Scientist: The target is an NB-ARC and TPR domain protein from Leotiomyceta, possibly a single domain of it: MAEAEAMYRRALEGYEKAWGPEHTSTLNTINNLGSLYSSQGKMAEAEAMYRRALEGYEKAQDGRSGSHVSTGVGRL

The starting antibody Fv, numbered sequentially along each chain, is: VH: QVQLQQSGAELVRPGTSVKMSCKAAGYTFTSLIMGWIKQRPGHGLEWIGDILLGYGETNYNEKFKVKATLTADTSSVTAYMQLSSLTSEDSAIYYCTRQRYYRPEYWGQGTLVTVSA VL: DIVMTQSPSSLAMSVGQKVTLSCKSSQSLVLGSNSPGAVAWYQQKPGQSPKMLVYFTILRDSGVPDRFIGSGSGTDFTLTISSVQAEDLADYFCQQDLSYNLTFGAGTKLELK

Structure prediction before any mutation:
Amino acid sequence: MAEAEAMYRRALEGYEKAWGPEHTSTLNTINNLGSLYSSQGKMAEAEAMYRRALEGYEKAQDGRSGSHVSTGVGRL
Amino acid sequence: QVQLQQSGAELVRPGTSVKMSCKAAGYTFTSLIMGWIKQRPGHGLEWIGDILLGYGETNYNEKFKVKATLTADTSSVTAYMQLSSLTSEDSAIYYCTRQRYYRPEYWGQGTLVTVSA
Amino acid sequence: DIVMTQSPSSLAMSVGQKVTLSCKSSQSLVLGSNSPGAVAWYQQKPGQSPKMLVYFTILRDSGVPDRFIGSGSGTDFTLTISSVQAEDLADYFCQQDLSYNLTFGAGTKLELK
Repeated sequence: MAEAEAMYRRALEGYEKAWGPEHTSTLNTINNLGSLYSSQGKMAEAEAMYRRALEGYEKAQDGRSGSHVSTGVGRL
Repeated sequence: QVQLQQSGAELVRPGTSVKMSCKAAGYTFTSLIMGWIKQRPGHGLEWIGDILLGYGETNYNEKFKVKATLTADTSSVTAYMQLSSLTSEDSAIYYCTRQRYYRPEYWGQGTLVTVSA
Repeated sequence: DIVMTQSPSSLAMSVGQKVTLSCKSSQSLVLGSNSPGAVAWYQQKPGQSPKMLVYFTILRDSGVPDRFIGSGSGTDFTLTISSVQAEDLADYFCQQDLSYNLTFGAGTKLELK
């Protein structure tokens, strides 16, 4: 279990550096980490990974200029 | 929180048009995707389309492409929907939504449209 | 269009019981390898607009009680209410957001038994 996490974290670091946070390989690795944390009962960690993956998938798949969405600096 | 404020109920005649509004109150400038959803009893929820405020890009459900026209005023952060050639089938509650990309996350209170002779 | 099929159409339950609502899609809703599906669940109480409960199959929206549990994969998705409360009596809709052409299930009405 600790070996699988270390493997995925190393892959994630490498894919992010080489291809960026929104590349398919990066996002699939984030999903694998999410699944691993979920199987360990680490629900907070799993949720954080899945939110990160979702943001990446949505940004990569949206064909509009919607990628200019403001990220929490503005007032509500 | 972003609050979506929709215009009031409409009682209209067949064959006319109606234009309703949805304002994102309490918000500073940003790009917003404003969606529109129709709800009739027994027909569930139907997505009409959306518009990207600031850029004006639209997506339409093909079923509504002739019926509905989506526009926006970026300076007032307001989206508009016009429904044309009204029939009794257009009597419904129409919700505006703030979409995160494609997913409706926040919903307005709805605008009731009643088409009656 | 992606068809979302909900079952049952209605369900009567007592407070405290476990409820499982089903939603099946006509095609896979995964965004990538091993991803959760692009499915959200909405609650609509009488006279109110829908409220999002769960998105990306499993993620609860802010302020949604822990008793609302989303699960599923591929084409088969569920919303479970682990211990139904009186305020949970509502219509529940699933919705796919894989692409811009959103579709909703027909809904499940949860009623007091």

Colleague: All structures and binding outcomes here come from a model's predictions, and none from an assay.

Scientist: What happens with VH p.Tyr101Ser + VL p.Leu31Ser + VL p.Phe56Ala?

Colleague: That is predicted to be deleterious. Originally, VH Tyr101 in CDR-H3 lies against target Glu58, Lys59 and Asp62, VL Leu31 against target Tyr57, and VL Phe56 against target Tyr50 and Leu54. The variant has no reliable placement, plausibly because smaller side chains cover less of this helical surface.

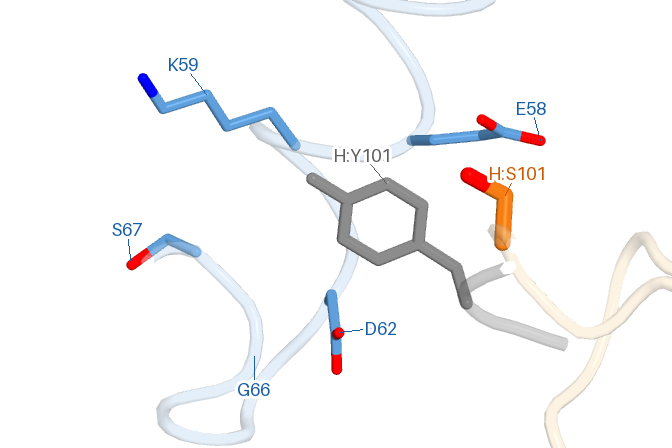
VH p.Tyr101Ser overlaid on the earlier pose near target Glu58, Lys59 and Asp62, with the old side chain gray, the new orange and the target blue. Here and below, any dashes link polar atoms that lie close in one sampled model; the discussion ignores those that don't recur across predictions.

Scientist: And VH p.Ile33Asp + VH p.Tyr102His?

Colleague: The pair is computed to be unfavorable. VH Ile33 in CDR-H1 rests on target Arg64, while VH Tyr102 grazes target Gln61 to Gly63. Aspartate could in principle pair with arginine, but no dependable pose emerges, and lost nonpolar contact may matter more.

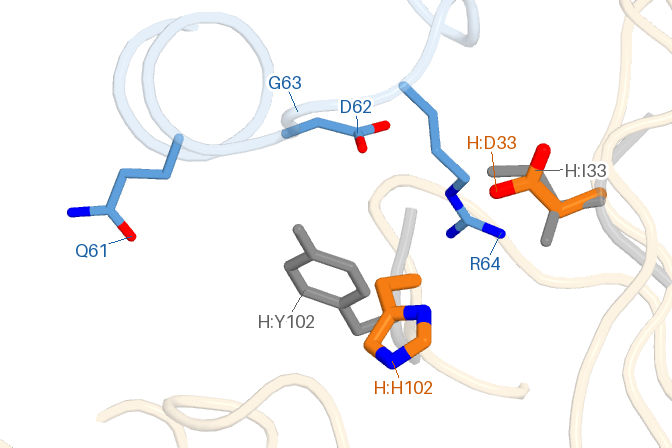
VH p.Ile33Asp and p.Tyr102His overlaid on the earlier pose near target Gln61 to Arg64.

Scientist: How about VH p.Gly26Ser + VH p.Tyr55Glu + VL p.Phe56Glu?

Colleague: This variant is less likely to bind, by the model, and its position is uncertain. VH Gly26 has no stable contact to lose, but VH Tyr55 leans on target His68, and VL Phe56 covers target Tyr50 and Leu54. Glutamates probably replace those rings poorly, since burying charge is costly.

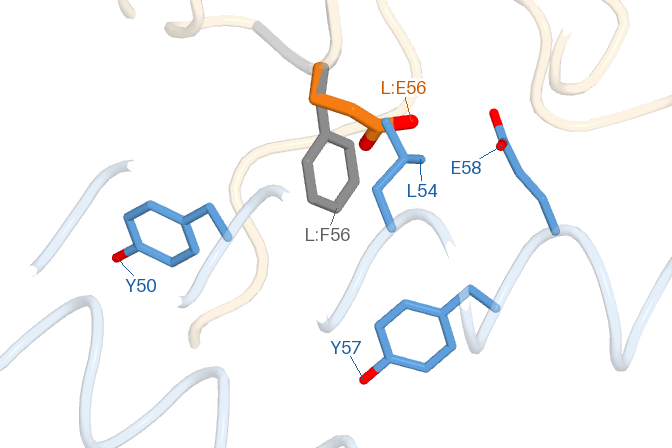
VL p.Phe56Glu overlaid on the earlier pose near target Tyr50, Leu54, Tyr57 and Glu58.

Scientist: What does VH p.Tyr55Val + VL p.Asn34Trp do?

Colleague: It is predicted to be deleterious, with no trustworthy pose. Valine may not reach target His68 as the tyrosine does, and bulky tryptophan may disrupt the hydrogen bond from VL Asn34 in CDR-L1 to target Asn32.

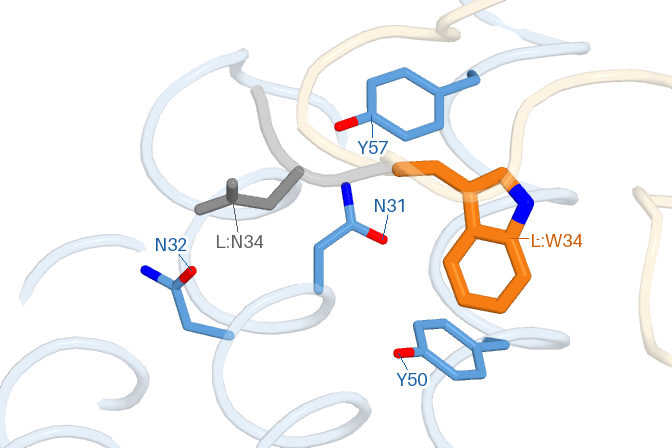
VL p.Asn34Trp overlaid on the earlier pose near target Asn31, Asn32, Tyr50 and Tyr57.

Scientist: Consider VH p.Tyr101Val + VL p.Tyr55Lys + VL p.Leu98Asp.

Colleague: These swaps are computed to be unfavorable, and the docking is unresolved. Besides the VH Tyr101 ring, they remove framework VL Tyr55, which hydrogen-bonds to target Arg51 and touches target Leu54. Lysine there could repel the arginine. VL Leu98 has no lasting contact beforehand.

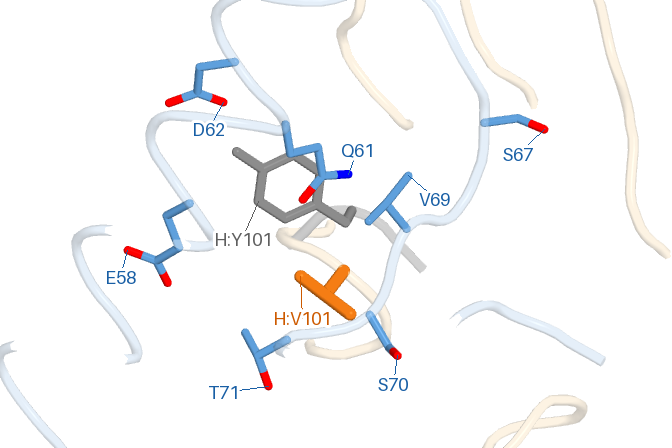
VH p.Tyr101Val with target Glu58, Gln61 and Asp62.

Scientist: What of VH p.Tyr27Gln + VH p.Tyr102Gly + VL p.Leu59Asp?

Colleague: By the model, it is less likely to bind and cannot be placed reliably. VH Tyr27 makes no steady contact and VH Tyr102 very little, but VL Leu59 in CDR-L2 nestles against target Glu47, Tyr50 and Arg51. Aspartate would likely sacrifice that fit and bring like charge toward Glu47.

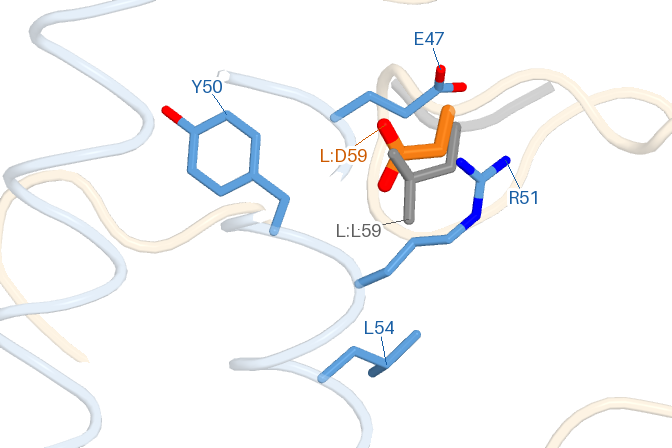
VL p.Leu59Asp overlaid on the earlier pose near target Glu47, Tyr50, Arg51 and Leu54.

Scientist: And VL p.Leu98Tyr + VL p.Tyr100Gly?

Colleague: This pair is predicted to be beneficial, and it becomes the best design so far. Neither original CDR-L3 residue holds the target. Afterward, VL Tyr98 just brushes target Gln61, and VL Gly100 has no stable contact. The pose shifts, and VL Asn34 gains a backbone hydrogen bond to target Asn31, so the benefit may be indirect.

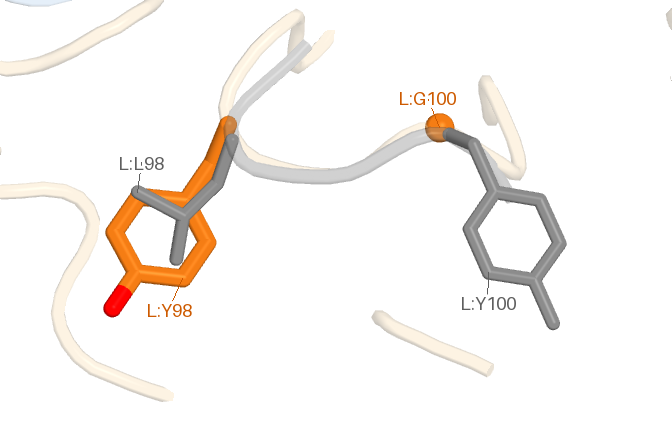
VL p.Leu98Tyr and p.Tyr100Gly, with no target residue close enough to draw.

Scientist: On that background, what about VH p.Tyr101Gly + VL p.Ser33Lys?

Colleague: Together they are computed to be unfavorable. Glycine removes the ring lying on target Glu58, Lys59 and Asp62. Lysine replaces a serine that touches target Asn28 and makes backbone hydrogen bonds with it and target Asn31. Without a credible pose, the cause stays unclear.

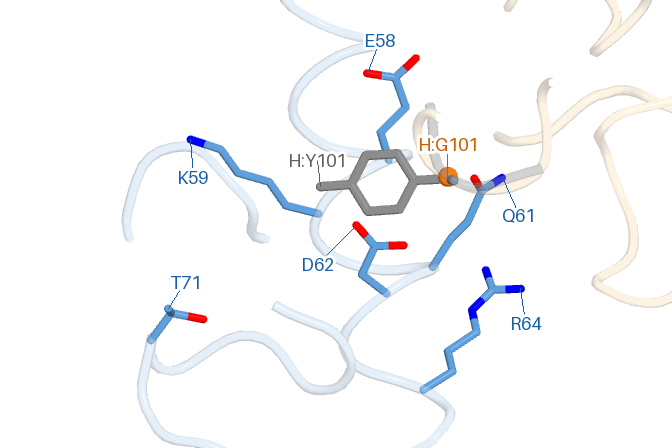
VH p.Tyr101Gly with target Glu58, Lys59, Asp62 and Arg64.

Scientist: How does VH p.Tyr101Phe + VL p.Leu31Asp fare?

Colleague: It is far less likely to bind, by the model, and finds no convincing pose. Phenylalanine keeps the CDR-H3 ring and drops only its hydroxyl, whereas aspartate puts charge where VL Leu31 meets target Tyr57. The latter looks more disruptive, though that is an inference.

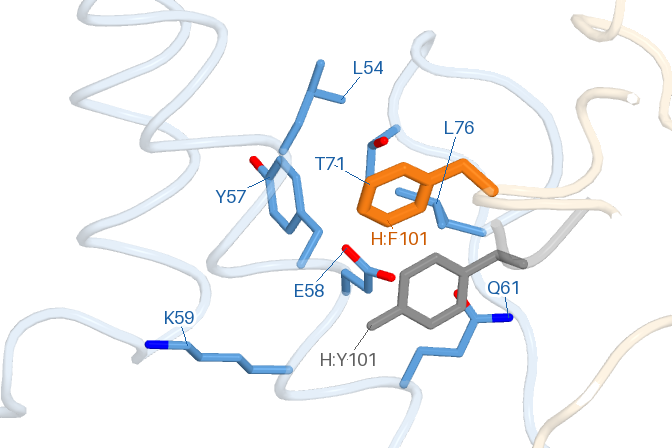
VH p.Tyr101Phe with target Tyr57, Glu58, Lys59 and Gln61.

Scientist: Take VH p.Asp50Val + VH p.Tyr55Glu + VL p.Arg60Asp.

Colleague: The combination is predicted to be deleterious, with an uncertain placement. Valine cannot keep the salt bridge between VH Asp50 in CDR-H2 and target Arg64, and the ring against target His68 goes too. VL Arg60 only skims target Arg51 by now, so it has little contact to lose.

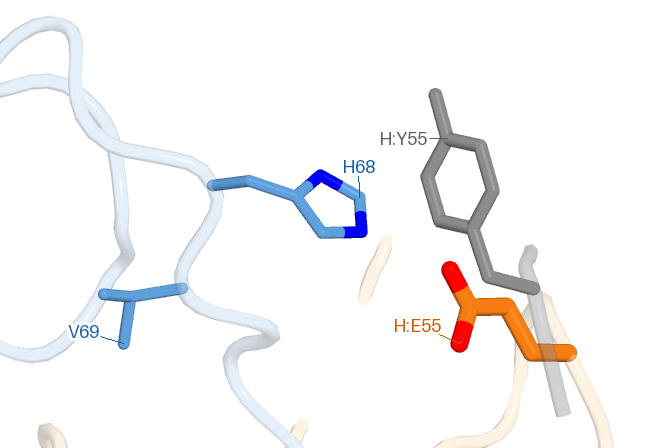
VH p.Tyr55Glu with target His68 and Val69.

Scientist: What about VH p.Tyr55Phe + VH p.Asn59Glu + VL p.Asn34Gln?

Colleague: That is computed to be unfavorable. Beforehand, VH Tyr55 meets target His68, VH Asn59 grazes target Arg64, and VL Asn34 has its backbone hydrogen bond to target Asn31. The swaps look mild, yet no reliable pose results, and the contacts do not explain why.

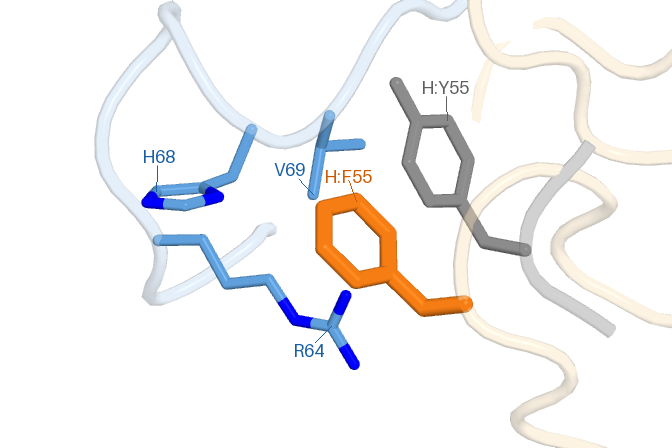
VH p.Tyr55Phe with target Arg64, His68 and Val69.

Scientist: And VH p.Ile33Phe + VH p.Glu57Leu?

Colleague: This pair is predicted to be strongly deleterious, leaving the pose unsettled. In the best design so far, VH Ile33 has only glancing contact with target Arg64, and VH Glu57 lies against that arginine. Both replacements lack hydrogen-bonding side chains, which may suit this polar target loop badly.

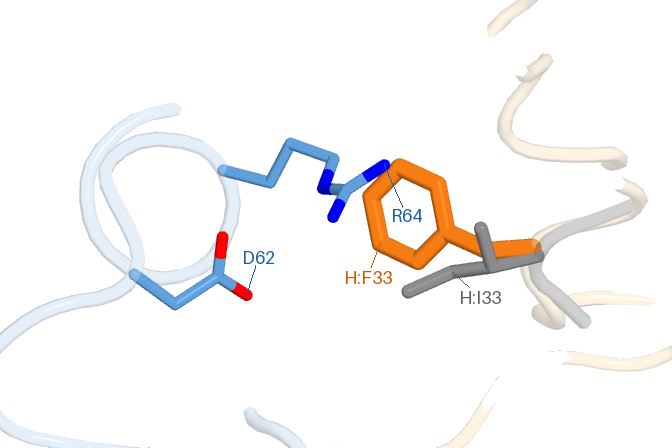
VH p.Ile33Phe overlaid on the earlier pose near target Asp62 and Arg64.

Scientist: What happens with VH p.Ile33Tyr + VH p.Tyr101Gly + VL p.Ser33Lys?

Colleague: It is more likely to bind, by the model, and becomes the best design so far. Where isoleucine hardly reaches target Arg64, VH Tyr33 presses on target Asp62 and Arg64 and hydrogen-bonds to target Ser65. VH Gly101 trades ring contacts for backbone hydrogen bonds to Asp62 and Arg64, while VL Lys33 keeps those to target Asn28 and Asn31.

As the pose shifts, VH Glu57 moves from target Arg64 to Ser65, VH Arg100 settles on target Glu58, and VH Tyr102 gains a backbone hydrogen bond to target Gln61. VL Asn34 loses its bond to target Asn31, and VL Leu59 leaves target Tyr50.

The glycine and lysine swaps are unfavorable without VH Tyr33, so the tyrosine makes the difference in this setting. Perhaps it anchors the target loop while glycine lets that loop approach.

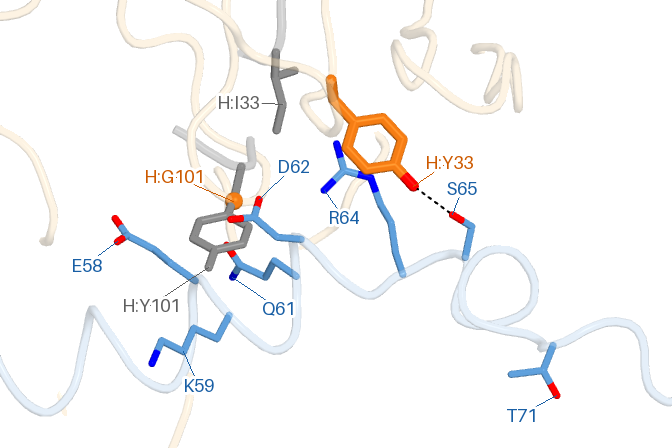
VH p.Ile33Tyr and p.Tyr101Gly with target Asp62, Arg64 and Ser65.

Scientist: From there, what does VH p.Glu57Asp + VL p.Ile58Leu do?

Colleague: The pair is computed to be favorable and is carried forward. VH Glu57 touches and hydrogen-bonds to target Ser65 and His68. The shorter aspartate still rests on Ser65 but bonds to target Ser67 and His68, possibly a better fit to the loop. VL Leu58 sits on target Tyr50 just as isoleucine does. Neither swap can be credited alone.

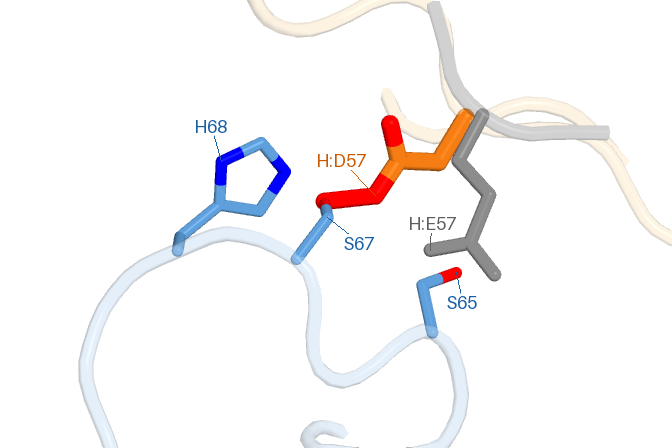
VH p.Glu57Asp with target Ser65, Ser67 and His68.

Scientist: And VH p.Gln99Arg + VL p.Asn101Ser?

Colleague: That is predicted to be strongly deleterious. VH Gln99 brushes target Arg64, but its replacement makes no stable contact, and VL position 101 makes none either way. The pose shifts, VH Tyr33 loses target Asp62 and Arg64 and its bond to the Ser65 backbone, and VL Asp97 approaches like-charged target Glu58. Extra positive charge near Arg64 may be responsible.

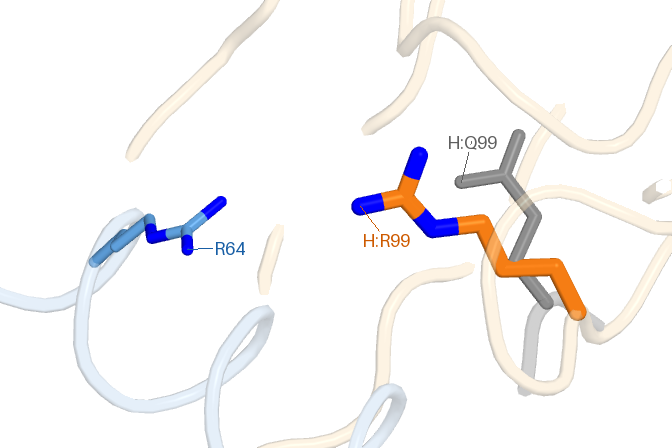
VH p.Gln99Arg with target Arg64.

Scientist: Which design comes out best overall?

Colleague: The one with VH p.Ile33Tyr + VH p.Glu57Asp + VH p.Tyr101Gly + VL p.Ser33Lys + VL p.Ile58Leu + VL p.Leu98Tyr + VL p.Tyr100Gly. It is far more likely to bind than the start, by the model, with a moderately confident interface: VH: QVQLQQSGAELVRPGTSVKMSCKAAGYTFTSLYMGWIKQRPGHGLEWIGDILLGYGDTNYNEKFKVKATLTADTSSVTAYMQLSSLTSEDSAIYYCTRQRGYRPEYWGQGTLVTVSA VL: DIVMTQSPSSLAMSVGQKVTLSCKSSQSLVLGKNSPGAVAWYQQKPGQSPKMLVYFTLLRDSGVPDRFIGSGSGTDFTLTISSVQAEDLADYFCQQDYSGNLTFGAGTKLELK

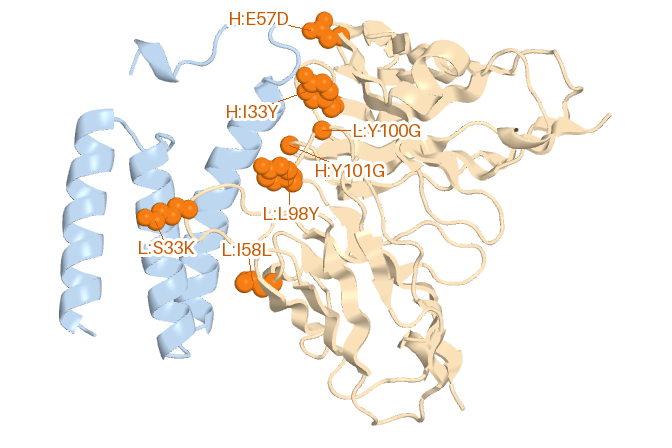
The final complex, with the target pale blue, the binder pale orange and the changed side chains as orange spheres.

Scientist: So what does this target want from a binder?

Colleague: Around the target's Asp62 to His68 stretch, the predictions favor hydrogen bonding backed by rings: VH Tyr33 paired with Gly101, VH Asp50 for the Arg64 salt bridge, VH Asp57 for Ser67 and His68, and VH Tyr55 against His68. VH Arg100 and Arg103 meet target Glu58.

On the target helices, they favor aromatic or aliphatic side chains at VL Leu31, Tyr55, Phe56, Leu58 and Leu59, covering target Tyr50, Leu54 and Tyr57 and reaching Arg51. VL Lys33 and Asn34 supply hydrogen bonds to target Asn28, Asn31 and Asn32.

They disfavor charged or much smaller residues on that hydrophobic patch, purely nonpolar replacements for the acids facing the loop, and arginine at VH position 99. Because the swaps come in groups, these are inferences about combinations more than rules for single positions.